Client: The target is a DUF960 domain-containing protein from Listeria booriae: MPPKYRTRAIDAEIPYEIQDVLWQLFTIMKESQKPIDYLHVFELSIEPTTQRQTIHHRQEVPKYKKTVHVTLTTTKPMHHTILIIEEADYGMMLFLSDY

The starting minibinder is: QLSRQARENLRFLRRIFRRMARRGASEEMLSGMSALIAAYAENPEADVIVVGSGASVFTLELEGDSLTLYEVDPKTKRRRRYRYRLEDVQEQ

This is the structural model for those sequences.
């Protein structure tokens, strides 16, 4: 796995528990030998009926979209749109608003 | 009401739990795996289920009749992958 970086905003606002989930989801796709896009979108939302964390993980080319149901143990669920951008020799996590 | 696929998936996941216990997996890992099994039983139609933890991350990916479980050891960061497909099991 290439080096992984995050912006200061991510570091300040996103607990490691959630960061680890997002990196794991990205890593699973890289290791699955499926074609991957350089840009992955994670839409974090709170399921209205269960109040649990939901993450919509998607990429555009080729199209991929999965609904992820997350049980968090140390973190309250949150709403954010977070990106992972894969460069040739590193990955970067950042908010959509910072892109 | 659990489908045949869901019952066999649960049987497989519980076998993995017992294997983890025999290997001396930490209480945190076993608790995380137990939480994953419970989450799956509550929503067997999910695409992906994750149990996030400061100690470990378990990810269950479901595609068609295939199940893949990803386990990350929180200390060593070693990853393990377990695959199960219902078609590889006799249904007689």
């Amino acid at each position: 796995m290439p080096p992984k970086y995050r912006t200061r905003a991510i570091d300040a606002e996103i607990p490691y528990e959630i960061q680890d989930v997002l990196w794991q989801l990205f890593t699973i796709m890289k290791e699955s030998q499926k074609p991957i896009d350089y840009l992955h979108v994670f839409e974090l939302s709170i399921e209205p009926t269960t109040q649990r964390q939901t993450i919509h993980h998607r990429q555009e080319v080729p199209k991929y979209k999965k609904t992820v149901h997350v049980t968090l143990t140390t973190t309250k669920p949150m709403h954010h749109t977070i990106l992972i951008i894969e460069e040739a020799d590193y990955g970067m996590m950042l908010f959509l608003s910072d892109y | 009401q659990l489908s045949r696929q869901a019952r066999e998936n649960l049987r497989f996941l519980r076998r993995i739990f017992r294997r983890m216990a025999r290997r001396g997996a930490s209480e945190e890992m076993l608790s995380g795996m137990s939480a994953l099994i419970a989450a799956y039983a509550e929503n067997p139609e999910a695409d992906v289920i994750v149990v996030g933890s400061g100690a470990s991350v378990f990810t269950l990916e479901l595609e068609g009749d295939s199940l893949t479980l990803y386990e990350v050891d929180p200390k060593t960061k070693r990853r393990r992958r377990y695959r199960y497909r219902l078609e590889d099991v006799q249904e007689q």

Consultant: Every structure and binding outcome here is a model's prediction, not a measurement.

Client: What happens on changing the binder's tyrosine 70 to methionine?

Consultant: By the model, this mutant is far less likely to bind. Tyr70, on the third strand, rests against the target's helical Ile28, while the methionine version cannot be placed reliably. A flexible chain may be a poor replacement for that broad, rigid ring.

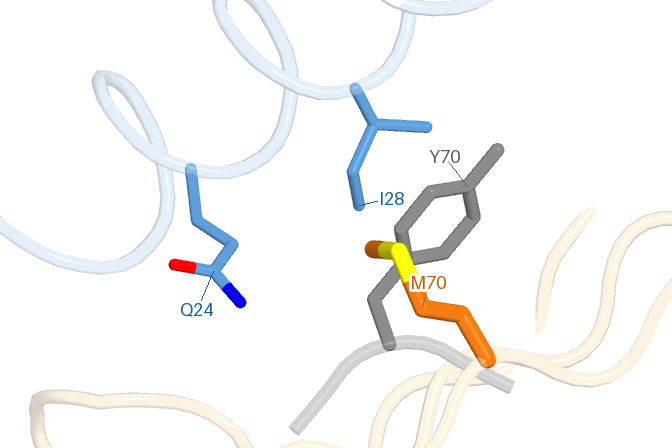
Tyrosine 70 to methionine near Gln24 and Ile28, with the old side chain gray, the new one orange and target residues blue. Dashes in these pictures mark polar contacts in a single prediction; a bond that most other predictions lack is treated as absent in the text.

Client: And glutamate 42 to leucine?

Consultant: Predicted binding becomes much less likely. From the binder's second helix, Glu42 forms a salt bridge with the target's Arg52. Leucine cannot pair with that charge, which may be why no dependable complex emerges.

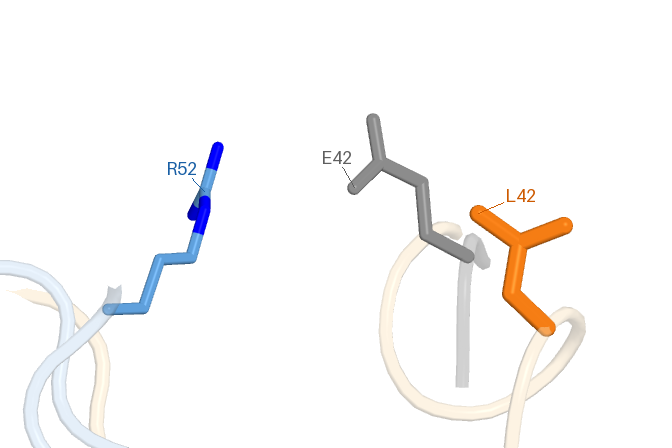
Glutamate 42 to leucine beside the target's Arg52.

Client: Suppose glutamate 42 to leucine comes with arginine 79 to isoleucine.

Consultant: The model rates that less likely to bind than the start. Arg79, on the fourth strand, pairs with the target's Glu31, so two salt bridges go, and the placement is uncertain. The contacts don't explain why the drop is milder than with Leu42 alone.

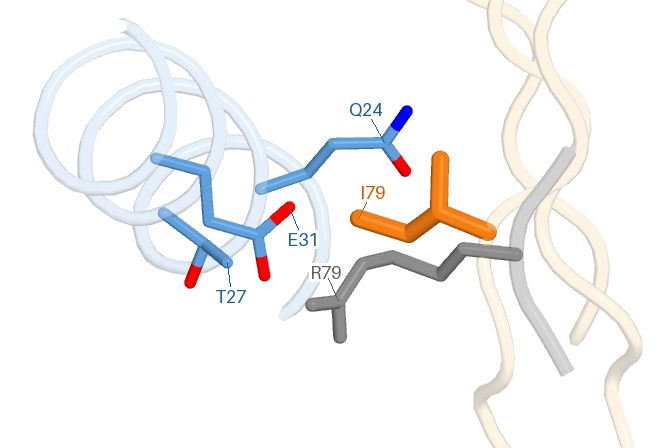
Arginine 79 to isoleucine near the target's Gln24, Thr27 and Glu31.

Client: What about aspartate 47 to asparagine?

Consultant: The predicted chance of binding falls sharply. Asp47, in the loop before the first strand, lies against the target's Lys66 and hydrogen-bonds to the backbone of its Thr67. Asparagine is similar in size yet yields no trustworthy arrangement, suggesting that negative charge helps near that lysine.

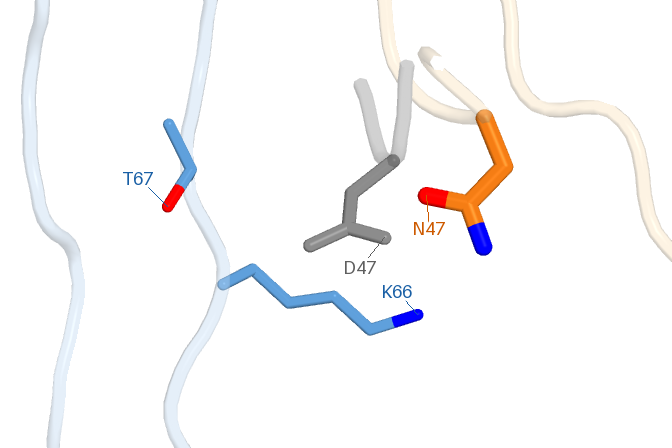
Aspartate 47 to asparagine, overlaid on the earlier pose, with the target's Lys66 and Thr67.

Client: How about valine 50 to glutamate with valine 51 to aspartate?

Consultant: Binding is far less likely, the model says. Both sit on the first strand. Val50 contacts the target's Val21 and Val70 and makes backbone hydrogen bonds with its His69 and Thr71, while Val51 grazes Thr71. The mutant has no reliable placement, plausibly because charges suit neither this greasy patch nor the strand pairing.

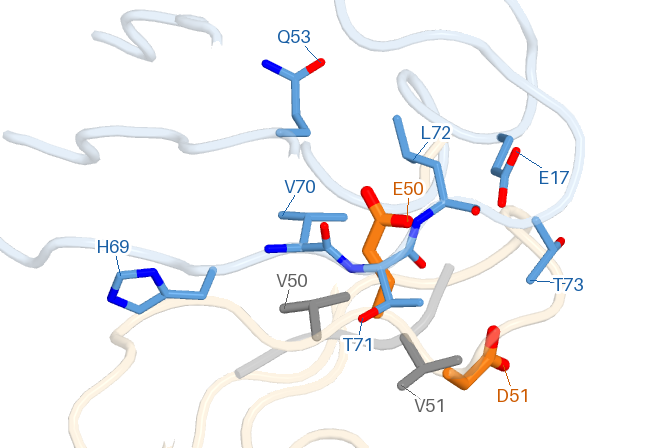
Valine 50 to glutamate and valine 51 to aspartate, overlaid on the earlier pose, near the target's Glu17, Gln53 and His69 through Thr73.

Client: Alanine 46 to arginine, plus tyrosine 70 to leucine?

Consultant: This pair is much less likely to bind in the prediction. The loop residue Ala46 only brushes the target's His69, and Tyr70 covers its Ile28. With no dependable complex to inspect, either a bulky charge in the loop or the missing ring could be responsible.

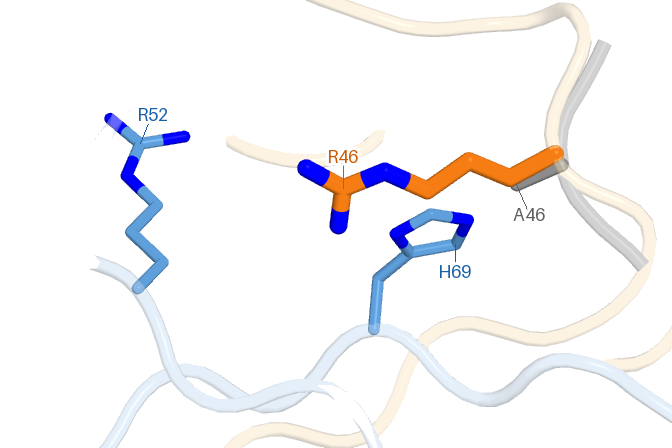
Alanine 46 to arginine, overlaid on the earlier pose, with the target's Arg52 and His69.

Client: And glutamate 42 to aspartate with alanine 46 to serine?

Consultant: The modelled likelihood of binding is about the same, so the start remains the working design. The binder sits differently: the shorter Asp42 hardly reaches the target's Arg52, while Ser46 hydrogen-bonds to its Thr71. The new bond may offset the lost salt bridge.

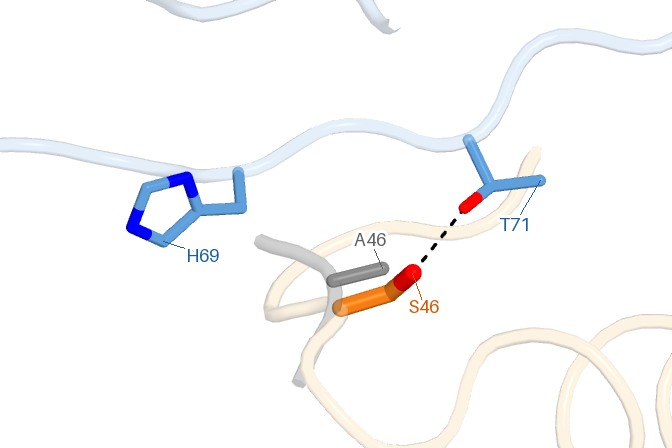
Alanine 46 to serine, with the old binder overlaid on the new pose, near the target's His69 and Thr71.

Client: What does alanine 46 to aspartate do alone?

Consultant: It leaves the binder far less likely to bind, by the model. Alanine's light touch on the target's His69 gives way to an uncertain placement. This spot may prefer a small, uncharged side chain.

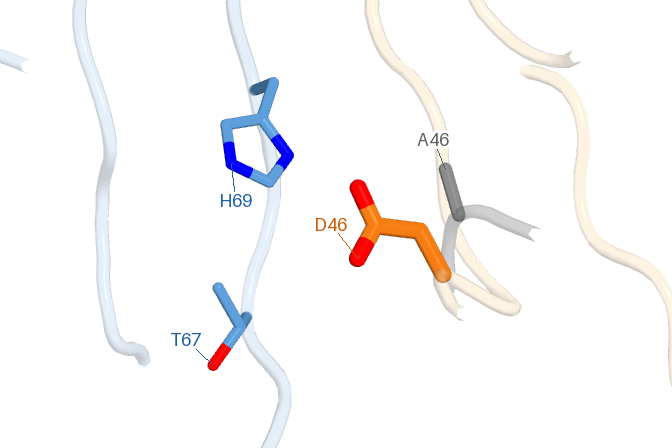
Alanine 46 to aspartate near the target's Thr67 and His69.

Client: What about valine 48 to isoleucine with valine 57 to arginine?

Consultant: The model finds this much more likely to bind, and it becomes the working design. On the first strand, Ile48 keeps valine's backbone bonds and its contacts with the target's Lys66 and Val68, and also reaches Leu25. On the second, Val57 only skims the target's Gln24, whereas Arg57 hydrogen-bonds to it and lies against Asp20. Fuller hydrophobic packing and a longer polar reach may both contribute, despite contacts lost at binder positions 50, 52 and 59.

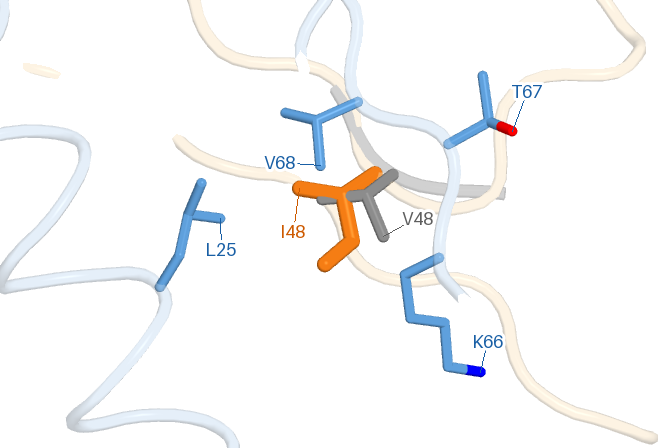
Valine 48 to isoleucine among the target's Leu25, Lys66, Thr67 and Val68.

Client: From there, aspartate 47 to leucine and glutamate 63 to glutamine?

Consultant: Binding is predicted to be far less likely. Asp47 lies by the target's Lys66, and Glu63, on the second strand, forms a salt bridge with its Lys34. Removing both acids may explain why the model cannot settle on a complex, but their shares are unknown.

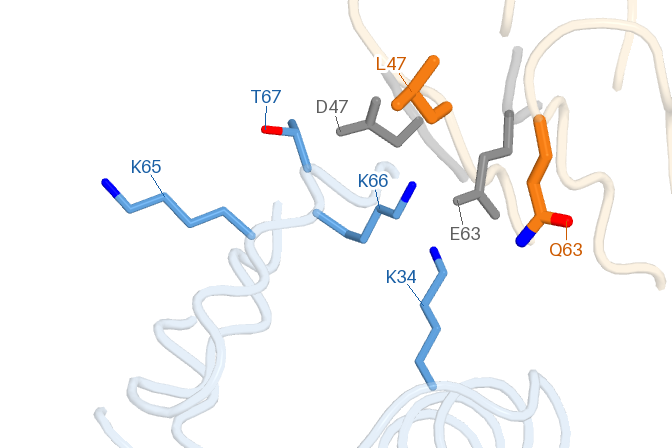
Aspartate 47 to leucine and glutamate 63 to glutamine, overlaid on the earlier pose, with the target's Lys34, Lys65, Lys66 and Thr67.

Client: Aspartate 47 to glutamine with valine 50 to methionine?

Consultant: That mutant is less likely to bind, by the model. Gln47 preserves aspartate's contacts, though not its charge. Met50 adds the target's Val21, Gln24, Leu25 and Val68 to valine's partners, while the binder's Arg57 loses touch with Asp20. Lost charge or crowding could outweigh the extra packing.

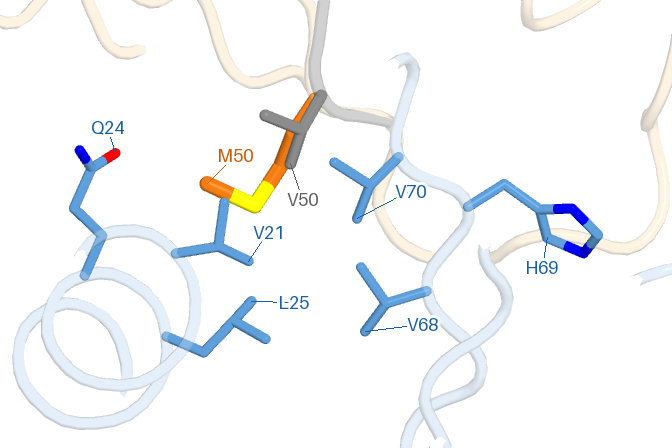
Valine 50 to methionine among the target's Val21, Gln24, Leu25, Val68, His69 and Val70.

Client: And valine 50 to methionine with arginine 57 to valine?

Consultant: Here the predicted odds of binding drop steeply. Met50 spreads as before, but Val57 gives up arginine's hold on the target's Asp20 and Gln24, and the binder's Thr59 also loses its hydrogen bond to Gln24. Those polar contacts probably matter, though methionine may share the blame.

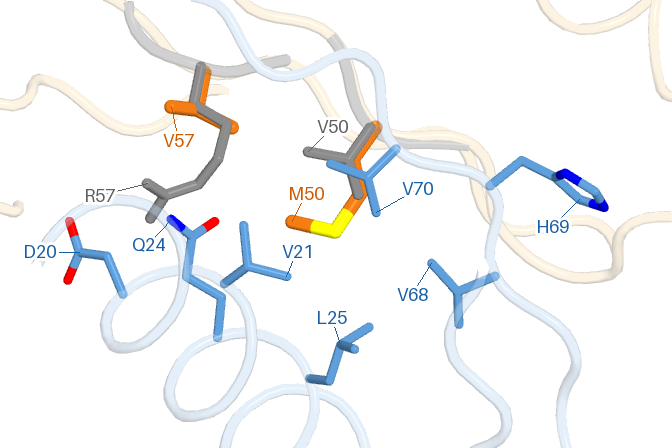
Valine 50 to methionine and arginine 57 to valine, with the target's Asp20, Val21, Gln24, Leu25 and Val68 through Val70.

Client: What about glutamate 61 to aspartate?

Consultant: It is more likely to bind, according to the model, and becomes the working design. This second-strand residue grazes the target's Ile28 either way, and aspartate also brushes Lys66. Such faint contacts don't really explain the gain.

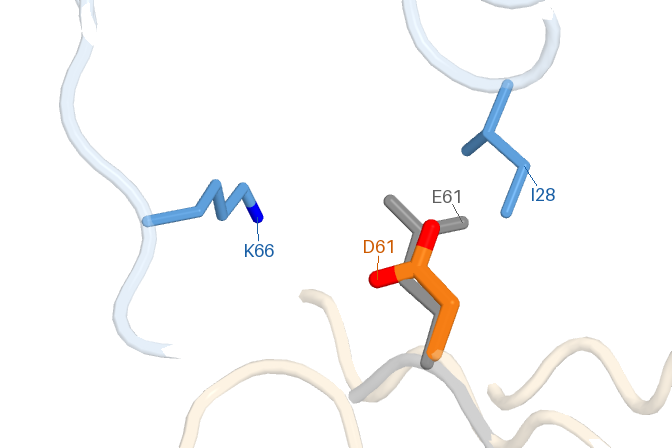
Glutamate 61 to aspartate near the target's Ile28 and Lys66.

Client: Isoleucine 48 to tyrosine?

Consultant: The model makes binding far less likely. Ile48 nestles against the target's Leu25 and Val68, whereas tyrosine gives no convincing complex. Its ring is probably too large to fit while the strands stay paired.

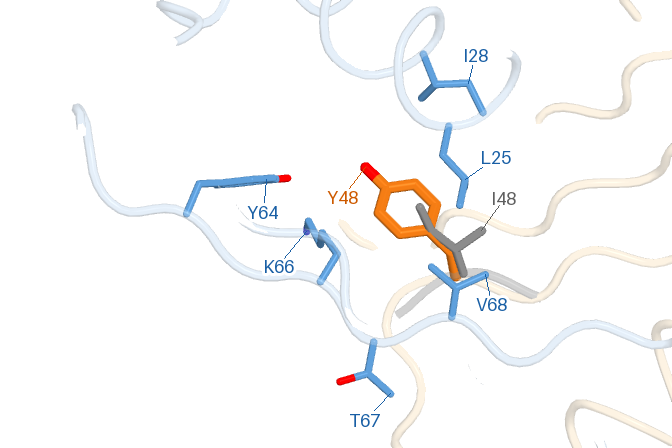
Isoleucine 48 to tyrosine among the target's Leu25, Ile28, Tyr64 and Lys66 through Val68.

Client: Then isoleucine 48 to leucine, with tyrosine 70 to glutamate?

Consultant: This too is much less likely to bind in the prediction, and its placement is unreliable. Leucine lacks the branching near the backbone that suits isoleucine to a strand, and glutamate replaces the ring beside the target's Ile28 with a charge. Either could be responsible.

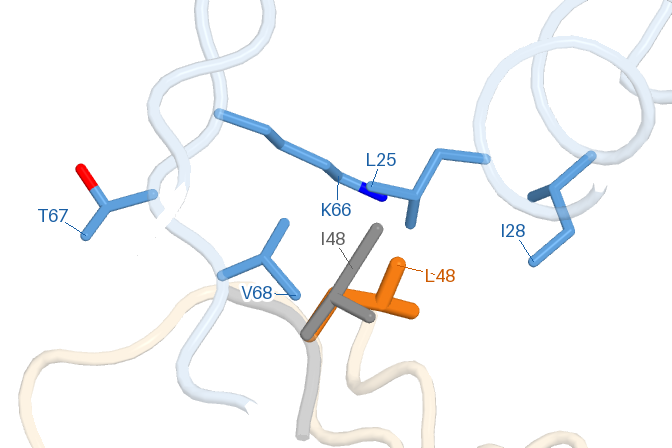
Isoleucine 48 to leucine among the target's Leu25, Ile28 and Lys66 through Val68.

Client: How about glycine 52 to tyrosine with arginine 79 to glutamate?

Consultant: Binding becomes more likely, by the model, and both substitutions enter the working design. Gly52, on the first strand, scarcely meets the target's Thr71 and Thr73. Tyr52 lies against Glu17, Val21 and Thr73 and hydrogen-bonds to the backbones of Glu17 and Thr71, while the binder's Val50 regains Val21. Glu79 loses the salt bridge to the target's Glu31, so tyrosine is the likelier source of the gain, though it isn't tested alone.

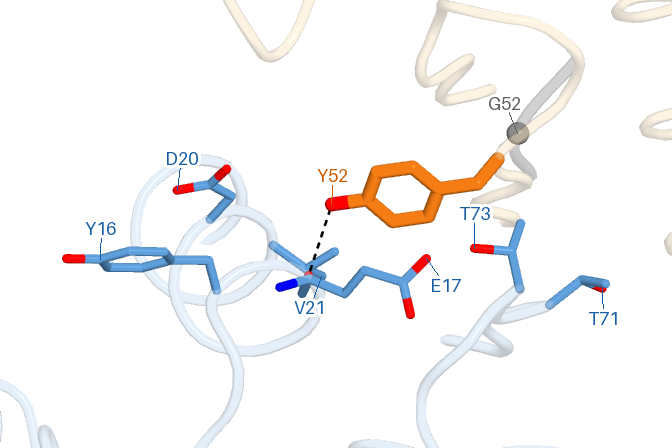
Glycine 52 to tyrosine with the target's Tyr16, Glu17, Asp20, Val21, Thr71 and Thr73.

Client: Tyrosine 40 to leucine and isoleucine 49 to tryptophan?

Consultant: The predicted chance of binding hardly moves, and the working design stands. Position 40, on the second helix, makes no lasting target contact either way. Trp49 leans on the target's His69 more fully than isoleucine does, but Tyr52 loses its Val21 contact and Thr71 backbone bond. The gains and losses may cancel.

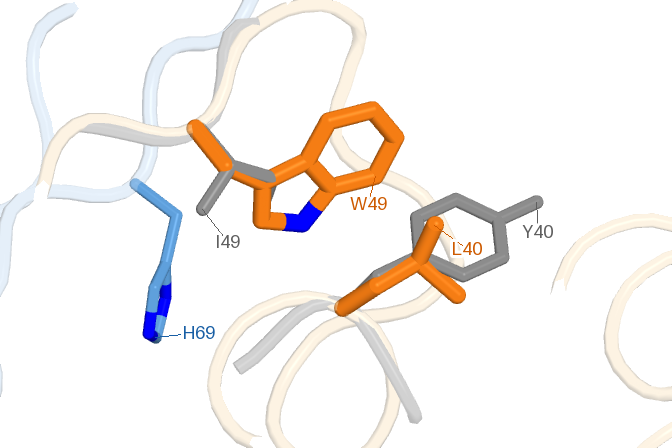
Isoleucine 49 to tryptophan and tyrosine 40 to leucine, with the target's His69.

Client: Glutamate 63 to aspartate with lysine 75 to arginine?

Consultant: By the model, this is about as likely to bind, so neither is kept. Both preserve charge, and at this stage neither position 63 nor the loop position 75 engages the target consistently, before or after.

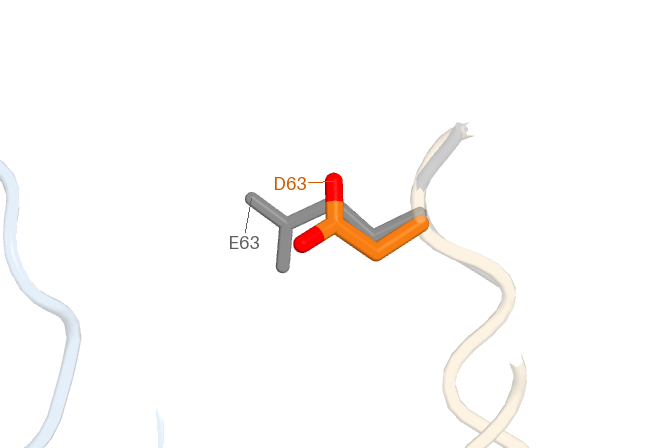
Glutamate 63 to aspartate, with no target residue near enough to draw.

Client: And glutamate 42 to aspartate with tyrosine 70 to isoleucine?

Consultant: The mutant comes out less likely to bind in the model. Asp42 keeps the salt bridge to the target's Arg52, but Ile70 no longer reaches Ile28. Although Ile48 picks up that contact, the binder's Arg57 and Lys77 both let go of the target's Asp20. The missing ring is a plausible cause, but it isn't isolated.

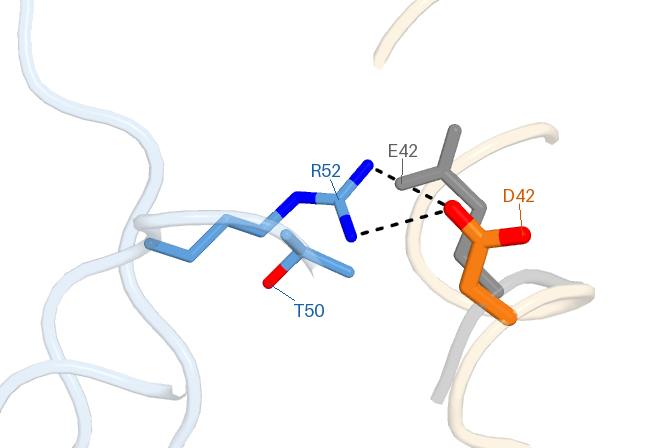
Glutamate 42 to aspartate near the target's Thr50 and Arg52.

Client: Which design is best overall?

Consultant: The one carrying Ile48, Tyr52, Arg57, Asp61 and Glu79. The model is confident of its interface and finds it far more likely to bind than the start.

Its sequence is: QLSRQARENLRFLRRIFRRMARRGASEEMLSGMSALIAAYAENPEADIIVVYSGASRFTLDLEGDSLTLYEVDPKTKRERRYRYRLEDVQEQ

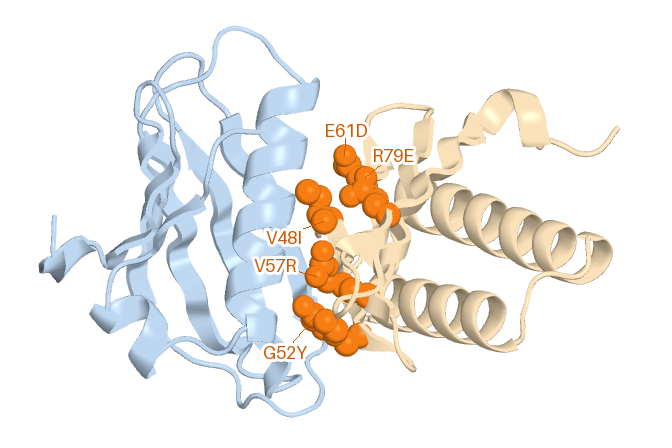
The final complex, with the target pale blue, the binder pale orange and side chains that differ from the start as orange spheres.

Client: So what does this target want from a binder?

Consultant: The predictions favor a binder strand paired with the target's backbone at Thr67, His69 and Thr71. Along it, they favor compact, branched hydrophobic residues: Ile48 against the target's Leu25 and Val68, and Val50 against Val21 and Val70. Tyrosines appear to suit position 52, by the target's Glu17 and Val21, and position 70, over its Ile28.

Around that core, they favor complementary charges: acids at binder positions 42 and 47 for the target's Arg52 and Lys66, and Arg57 reaching its Asp20 and Gln24. The binder's Lys77 also pairs with Asp20, and Arg81 takes over the bridge to Glu31. Aspartate is preferred to glutamate at 61, for unclear reasons.

They argue against neutralizing the acids at 42 and 47, putting aspartate at 46 or a large ring at 48, and replacing Tyr70. Charges at 50 and 51 and methionine at 50 also look unfavorable, though that evidence comes only from paired substitutions.